# Shaping a nanobody against a bacterial HEPN domain protein

An aspartate sits on a helix of the target, a bacterial HEPN domain-containing protein, where two kinds of surface meet. Charged and polar side chains lie to one side of it, and a nonpolar patch of phenylalanine, leucine and methionine lies to the other.

Target sequence: MKDEAKTWLDQAEESLKDAEFLYNGSRYSMAVYCCHQALEKLLKGCIVQFANQLPPKSHNLDALARQTTLKFPEIWLEDLAEITRHFWRVRYPDFQRFVYTSKESVEPTYSKTQEVFIWIKQQLPH

The binder is a nanobody (VHH), starting from this sequence: DVQLQASGGGSVQAGGSLRLSCVASQNVSTFSITGWYRQVPGSQRERVALIVAGDPVYAGSVEGRFTISRDNAKNSIYLQMNNLKPEDSAVYYCRALRGRYYWGQGTQVTVSS

A model of the two together, with the target as the first chain:
Amino acid sequence: MKDEAKTWLDQAEESLKDAEFLYNGSRYSMAVYCCHQALEKLLKGCIVQFANQLPPKSHNLDALARQTTLKFPEIWLEDLAEITRHFWRVRYPDFQRFVYTSKESVEPTYSKTQEVFIWIKQQLPH
Amino acid sequence: DVQLQASGGGSVQAGGSLRLSCVASQNVSTFSITGWYRQVPGSQRERVALIVAGDPVYAGSVEGRFTISRDNAKNSIYLQMNNLKPEDSAVYYCRALRGRYYWGQGTQVTVSS
Repeated sequence: MKDEAKTWLDQAEESLKDAEFLYNGSRYSMAVYCCHQALEKLLKGCIVQFANQLPPKSHNLDALARQTTLKFPEIWLEDLAEITRHFWRVRYPDFQRFVYTSKESVEPTYSKTQEVFIWIKQQLPH
Repeated sequence: DVQLQASGGGSVQAGGSLRLSCVASQNVSTFSITGWYRQVPGSQRERVALIVAGDPVYAGSVEGRFTISRDNAKNSIYLQMNNLKPEDSAVYYCRALRGRYYWGQGTQVTVSS
């Protein structure tokens, strides 16, 4: 694995483990924030590793995924776009107070993040 | 870049207390997540306590015994460790998220029976 790609992967894994810790600690809006950050960092690492390019300054996971040269299921691109919308929503106090209030409200995002993360990581060389 | 310097480790008998300090080179109010990790040789680093949006979150093994706090005026993050147990013996690291994760150097905590 290229050194810069490994740096992105290490940062992504820290974000995923923070998401788990916060999800289990009932900090749901920040858990979703960390889910997004884990995938953003991982996708940026893939852009370095597979496309041999500098990653763009973007928070749009579906756009980043298209730049990796990896072939994602089309439904996952839609899931990544939805997770990107959650990233913006968690910044606003009303969403924090009224939307991200239970495990049930965030569990689909948390579970999808783990599924996609595992699949992407399996594509990376050692 | 963020530089973090952890201190306050030492040796103590079981049931004792220690206070760890972590001084940051950047304003600690800009950290989105910060906190303490620990590592026993041969094991993975584990989360001990985090501050997230000003609220603490603890590992189950330390809840009720450890208290994390932040002092913005001193650019510092603290871990008050009470009722220490031998299984709390580890190298303790502070960590901050400011766009990227930054780690401090470790400080050794040794709890004897």

Every structure here, and the effect of every mutation, is inferred from computational prediction rather than measured. Residues are numbered sequentially along each chain, not by an antibody scheme.

The aspartate is target D18. In the starting model it forms salt bridges with binder R47 and R95, accepts hydrogen bonds from binder Y37 and Y101, and touches binder I33. CDR2, the second of the nanobody's three binding loops, covers the nonpolar patch of target F21, L22 and M30. Each step mutates the parent sequence, meaning the best design so far, and is judged against it.

Step 1. The mutations are V52->M + Y101->K. Binder V52, in CDR2, rests on target L22 and M30, while Y101, in CDR3, lies along target Q11, E14, S15 and D18. Swapping in the pair is predicted to leave a weaker binder, so it is dropped. M52 keeps only M30 and K101 only Q11. New contacts elsewhere, including binder F31 against target R91, apparently fail to compensate, though neither mutation can be blamed alone.

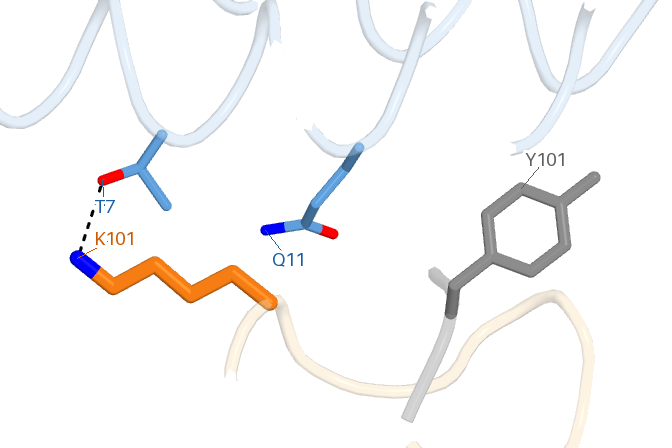
Y101->K near target T7 and Q11, with the old binder laid onto the new pose, the old side chain in gray, the new one in orange and target residues in blue. These views use one predicted model apiece and draw its polar contacts as dashes; some don't hold up in repeat predictions, and the text doesn't count them.

Step 2. I33->T + G99->N changes CDR1 and CDR3 together. Binder I33 sits against target D18 and M30, and G99 just grazes target K41. Compared with the parent sequence, the variant is predicted to be far worse and is set aside. No reliable bound arrangement emerges, so there are no new contacts to read. Threonine may give up useful nonpolar packing, or the loop may need the flexibility of glycine.

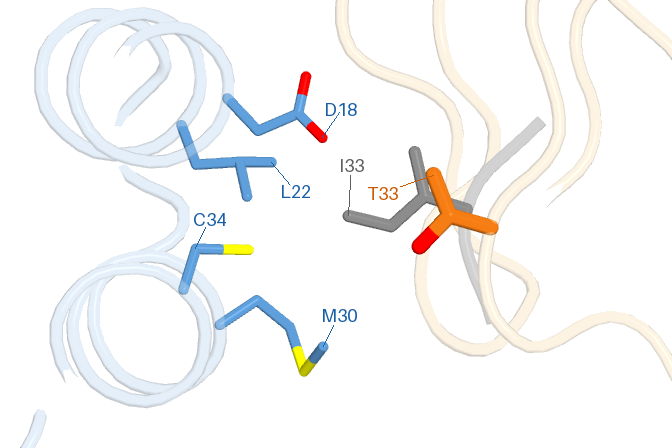
I33->T, shown with target D18, L22, M30 and C34.

Step 3. Next comes V57->E + Y101->N. Binder V57, in CDR2, leans on target F21 and R27, and Y101 hydrogen-bonds to target Q11, S15 and D18. Introduced together, the mutations give a predicted affinity that is severely compromised, and the parent sequence stands. The binder cannot be placed with confidence. With a charge added at one site and a ring removed at another, this step alone cannot identify the cause.

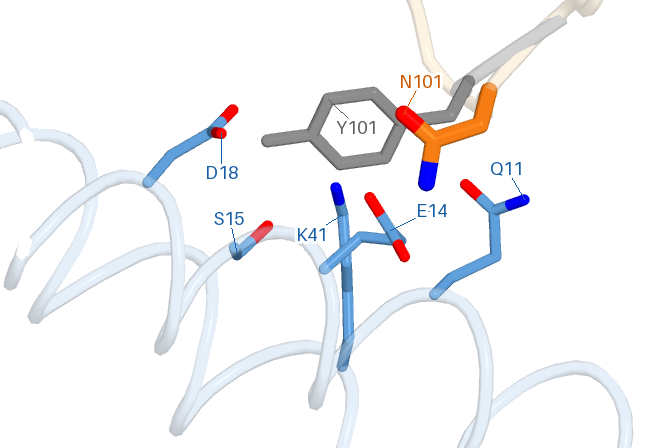
Y101->N beside target Q11, E14, S15 and D18, with the variant laid onto the earlier design's pose.

Step 4. L50->E + V52->T makes two CDR2 residues polar. Binder L50 touches target F21, and V52 touches L22 and M30. With both in place, the binder is expected to hold the target far more loosely, so neither is kept. No convincing complex forms in the model. A plausible reason is that polar groups, especially a carboxylate, lose their water against a nonpolar patch and receive little in return.

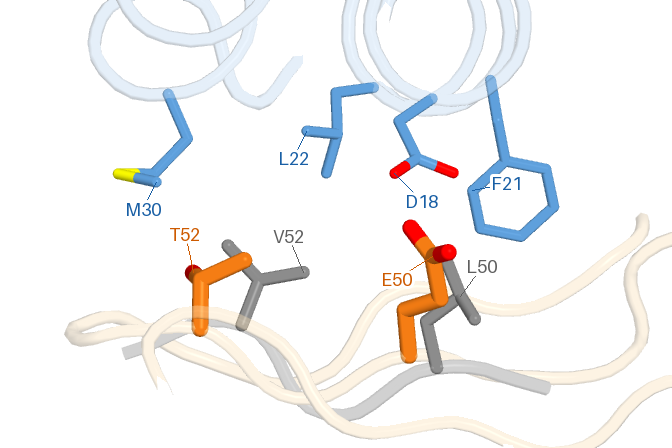
L50->E + V52->T, shown with target D18, F21, L22 and M30.

Step 5. Y101->F removes only the hydroxyl from the binder tyrosine that hydrogen-bonds to target S15 and D18. The swap is predicted to leave an about equally good binder, and the parent sequence is retained. F101 keeps the backbone hydrogen bond to Q11 and still lies against Q11, E14 and S15, but both side-chain bonds are gone. They seem to be worth little overall, perhaps because water can satisfy the same groups.

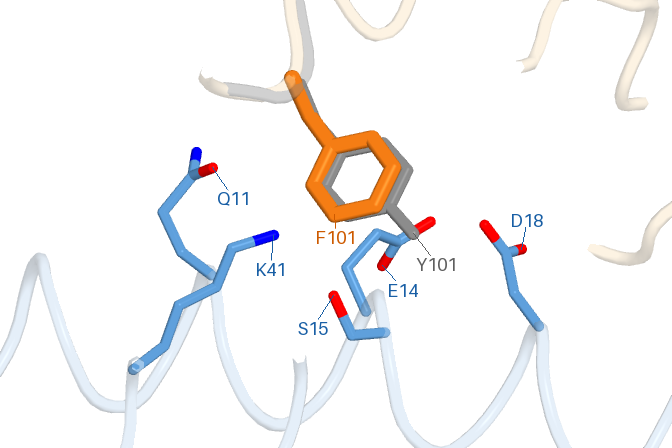
Y101->F, shown with target Q11, E14, S15 and D18.

Step 6. Y101->R puts a positive charge where the binder's ring meets the acidic target residues E14 and D18. Against the parent sequence, the computed result is worse, and the mutation is discarded. R101 finds no lasting contact, and target D18 loses its hydrogen bond from binder Y37 and its salt bridge with R95. The added arginine may disturb a network that already holds two. Opposite charges nearby do not guarantee a salt bridge.

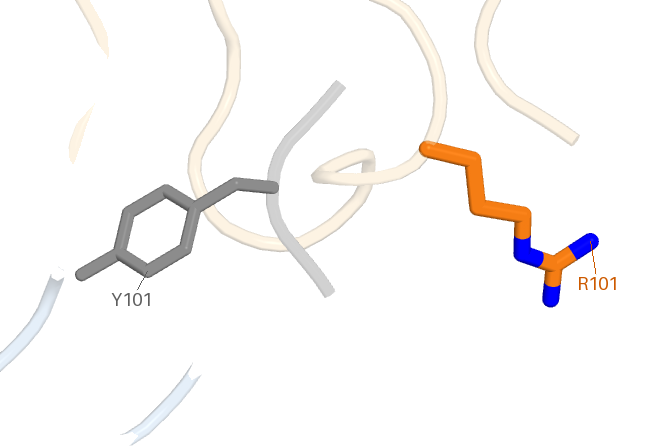
Y101->R, with the old binder laid onto the new pose and no target residue close enough to draw.

Step 7. V57->E is now made alone, replacing the binder valine that contacts target F21 and R27. It gives a modelled affinity that is badly compromised, and valine stays. The prediction settles on no dependable pose. Although glutamate could in principle pair with R27, placing its charge beside F21 probably costs more. This mutation is enough to account for the loss in step 3.

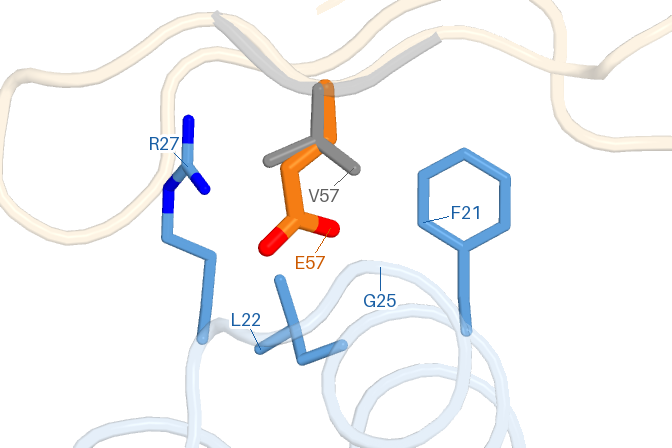
V57->E near target F21, L22, G25 and R27, with the variant laid onto the earlier design's pose.

Step 8. L50->A trims the binder leucine that rests on target F21. The variant is expected to bind about as before and is not carried forward. A50 hardly reaches F21, and binder R47 loses its hydrogen bond and salt bridge to target E14. The leucine's full bulk therefore appears dispensable in this background.

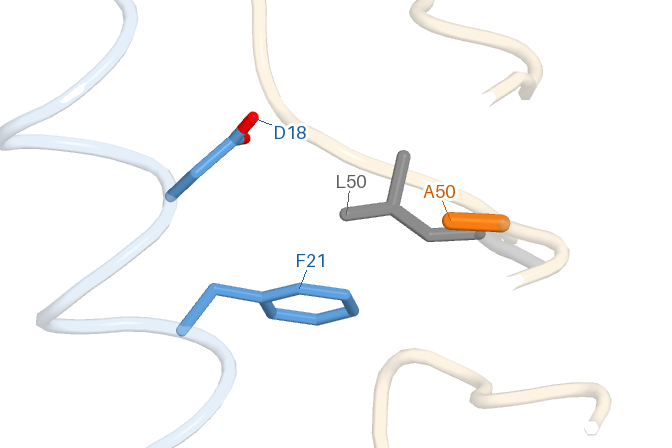
L50->A, shown with target D18 and F21.

Step 9. I33->W places the largest side chain where the binder's isoleucine meets target D18 and M30. Swapping it in is predicted to weaken binding, so isoleucine remains. W33 keeps both partners and also reaches target L22, Y33 and C34, so the contacts do not explain the loss. Crowding around D18 is one possibility. Touching more of the target need not mean fitting it better.

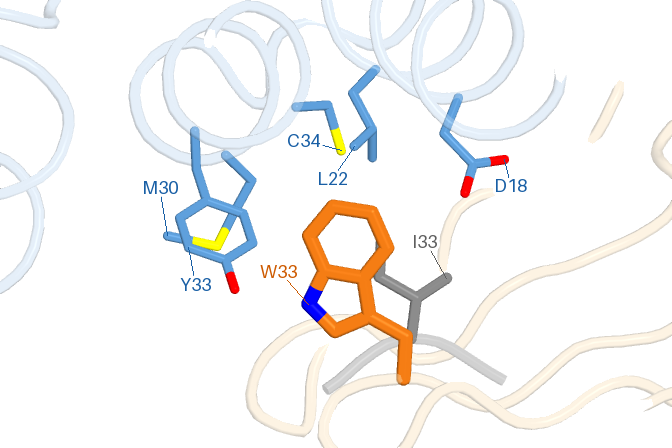
I33->W, shown with target D18, L22, M30, Y33 and C34.

Step 10. L50->R exchanges the binder leucine on target F21 for a long, positive side chain. Relative to the parent sequence, predicted binding is far worse, and the mutation is rejected. There is no trustworthy pose to inspect. Since alanine is tolerated here, the likely trouble is the added charge or length rather than the missing leucine.

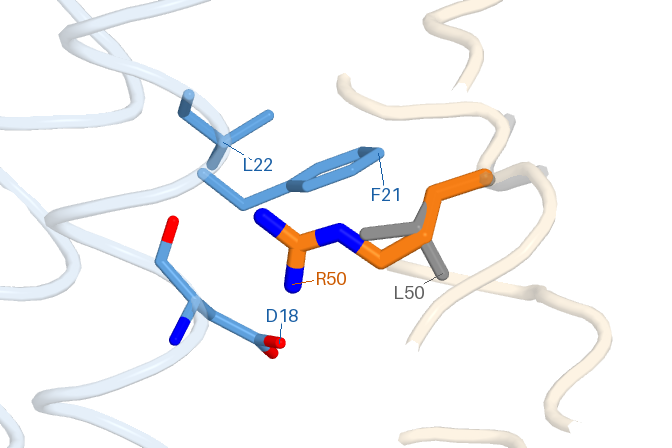
L50->R near target D18, F21 and L22, with the variant laid onto the earlier design's pose.

Step 11. Y101->N is now made alone, putting a small amide in place of the binder ring that spans target Q11, E14, S15 and D18. It gives an improved predicted affinity, and the variant becomes the parent sequence. N101 only brushes E14. Binder Y37 moves its hydrogen bond from D18 to E14, and R95 gives up E14 while keeping D18. Lost contacts do not readily explain a gain, but a small neutral residue may let its neighbours settle more comfortably. In step 3, V57->E evidently masks this benefit.

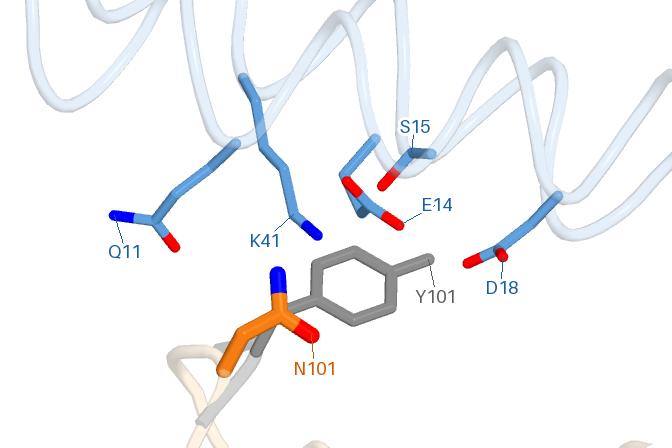
Y101->N, shown with target Q11, E14, S15 and D18.

Step 12. L50->Y + V57->R enlarges two CDR2 residues. In the new parent sequence, both touch target F21, and V57 also meets L22 and R27. Carrying the pair, the binder is expected to bind much more loosely, and both mutations are dropped. Its position on the target becomes uncertain. The larger side chains may not fit around F21, and R57 may repel target R27, but these effects cannot be separated.

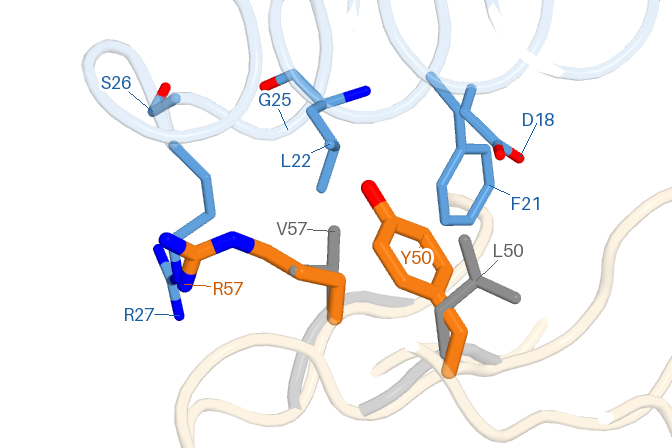
L50->Y + V57->R near target D18, F21, L22 and R27, with the variant laid onto the earlier design's pose.

Step 13. P56->N alters a CDR2 proline whose backbone hydrogen-bonds to target R27. The exchange is predicted to leave about as good a binder, so proline is retained. N56 makes the same bond, as is reasonable for a contact that uses the main chain. Neighbouring binder D55 gains a salt bridge to R27 without evident benefit.

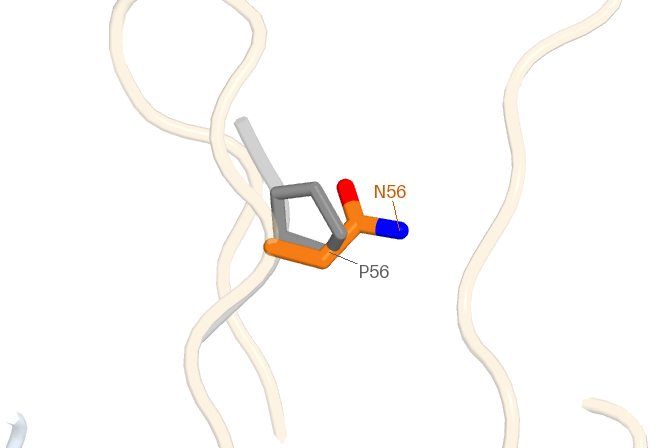
P56->N, with no target residue near enough to be drawn.

Step 14. A53->Y + V57->G adds bulk at one CDR2 position and removes it at another. Binder A53 touches target M30, and V57 touches F21, L22 and R27. Set against the parent sequence, the pair is predicted to be better, and both mutations are carried forward. Y53 packs against target Y33 and R91 and hydrogen-bonds to both, while G57 scarcely meets the valine's old partners. Binder L50 gains target D18 and L22, and V52 shifts from L22 to Y33. The tyrosine may supply a new anchor and the glycine may let the loop adjust, but neither is tested alone.

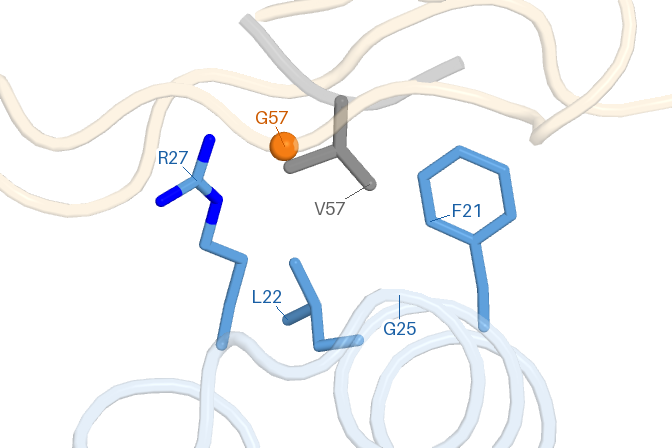
V57->G, shown with target F21, L22, G25 and R27.

Step 15. S32->M lengthens a CDR1 serine that lies just within reach of target Y33. The computed affinity is essentially conserved, and the parent sequence is unchanged. M32 now rests on Y33 and binder Y53 reaches target Q96, but binder E63 loses its salt bridge to target R27. The gains and the loss may roughly cancel.

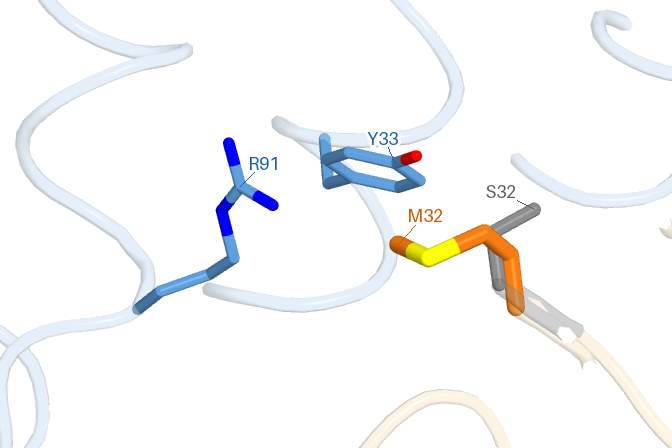
S32->M, shown with target Y33 and R91.

Step 16. G57->N + N101->Q enlarges two binder residues in only faint contact, G57 with target F21, L22 and R27, and N101 with target E14. With these changes the binder is expected to hold the target far more loosely, so they are not adopted. The model offers no credible pose. Position 57 may lack room for an amide, or glutamine may unsettle the network around E14.

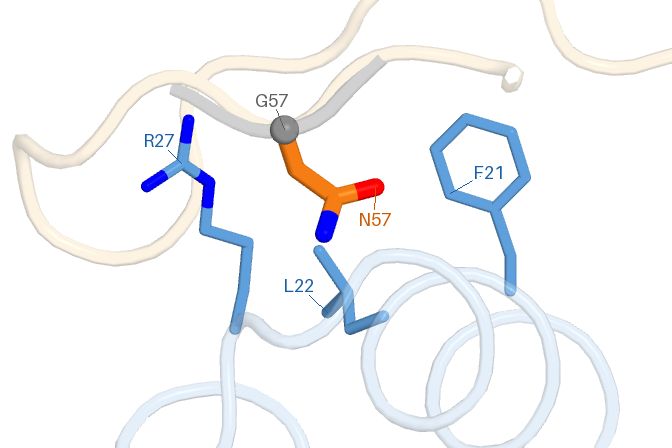
G57->N near target F21, L22 and R27, with the variant laid onto the earlier design's pose.

The best design overall comes from step 14 and carries A53->Y + V57->G + Y101->N. It is predicted to bind better than the starting design, with moderate confidence in the modelled interface.

Final sequence: DVQLQASGGGSVQAGGSLRLSCVASQNVSTFSITGWYRQVPGSQRERVALIVYGDPGYAGSVEGRFTISRDNAKNSIYLQMNNLKPEDSAVYYCRALRGRNYWGQGTQVTVSS

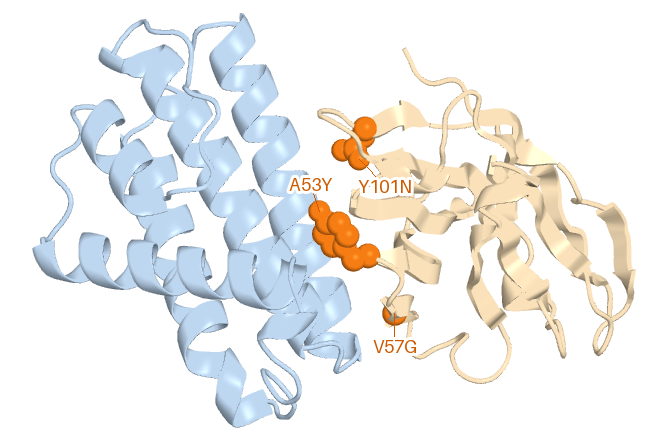
The whole final complex, with the target in pale blue, the binder in pale orange and the side chains that differ from the start as orange spheres.

The predictions favor a binder that serves both halves of this site. On the acidic side, binder R47 pairs with target E14 and D18, R95 pairs with D18, and Y37 hydrogen-bonds to E14, although none of these three is tested by mutation. Nearby at binder position 101, a small neutral asparagine does best, aromatic rings are acceptable, and arginine is unfavorable.

Over target F21, L22 and M30, the predictions favor modest, nonpolar binder residues: leucine or alanine at 50, valine at 52, and isoleucine rather than tryptophan at 33. They also favor tyrosine at 53, reaching target Y33 and R91, in combination with glycine at 57. Target R27 is held by binder E63 and the backbone at 56, where proline and asparagine both serve. The clearest things to avoid are charges beside target F21, as with arginine at 50 or glutamate at 57, and extra bulk deserves caution wherever the binder already lies against the nonpolar patch.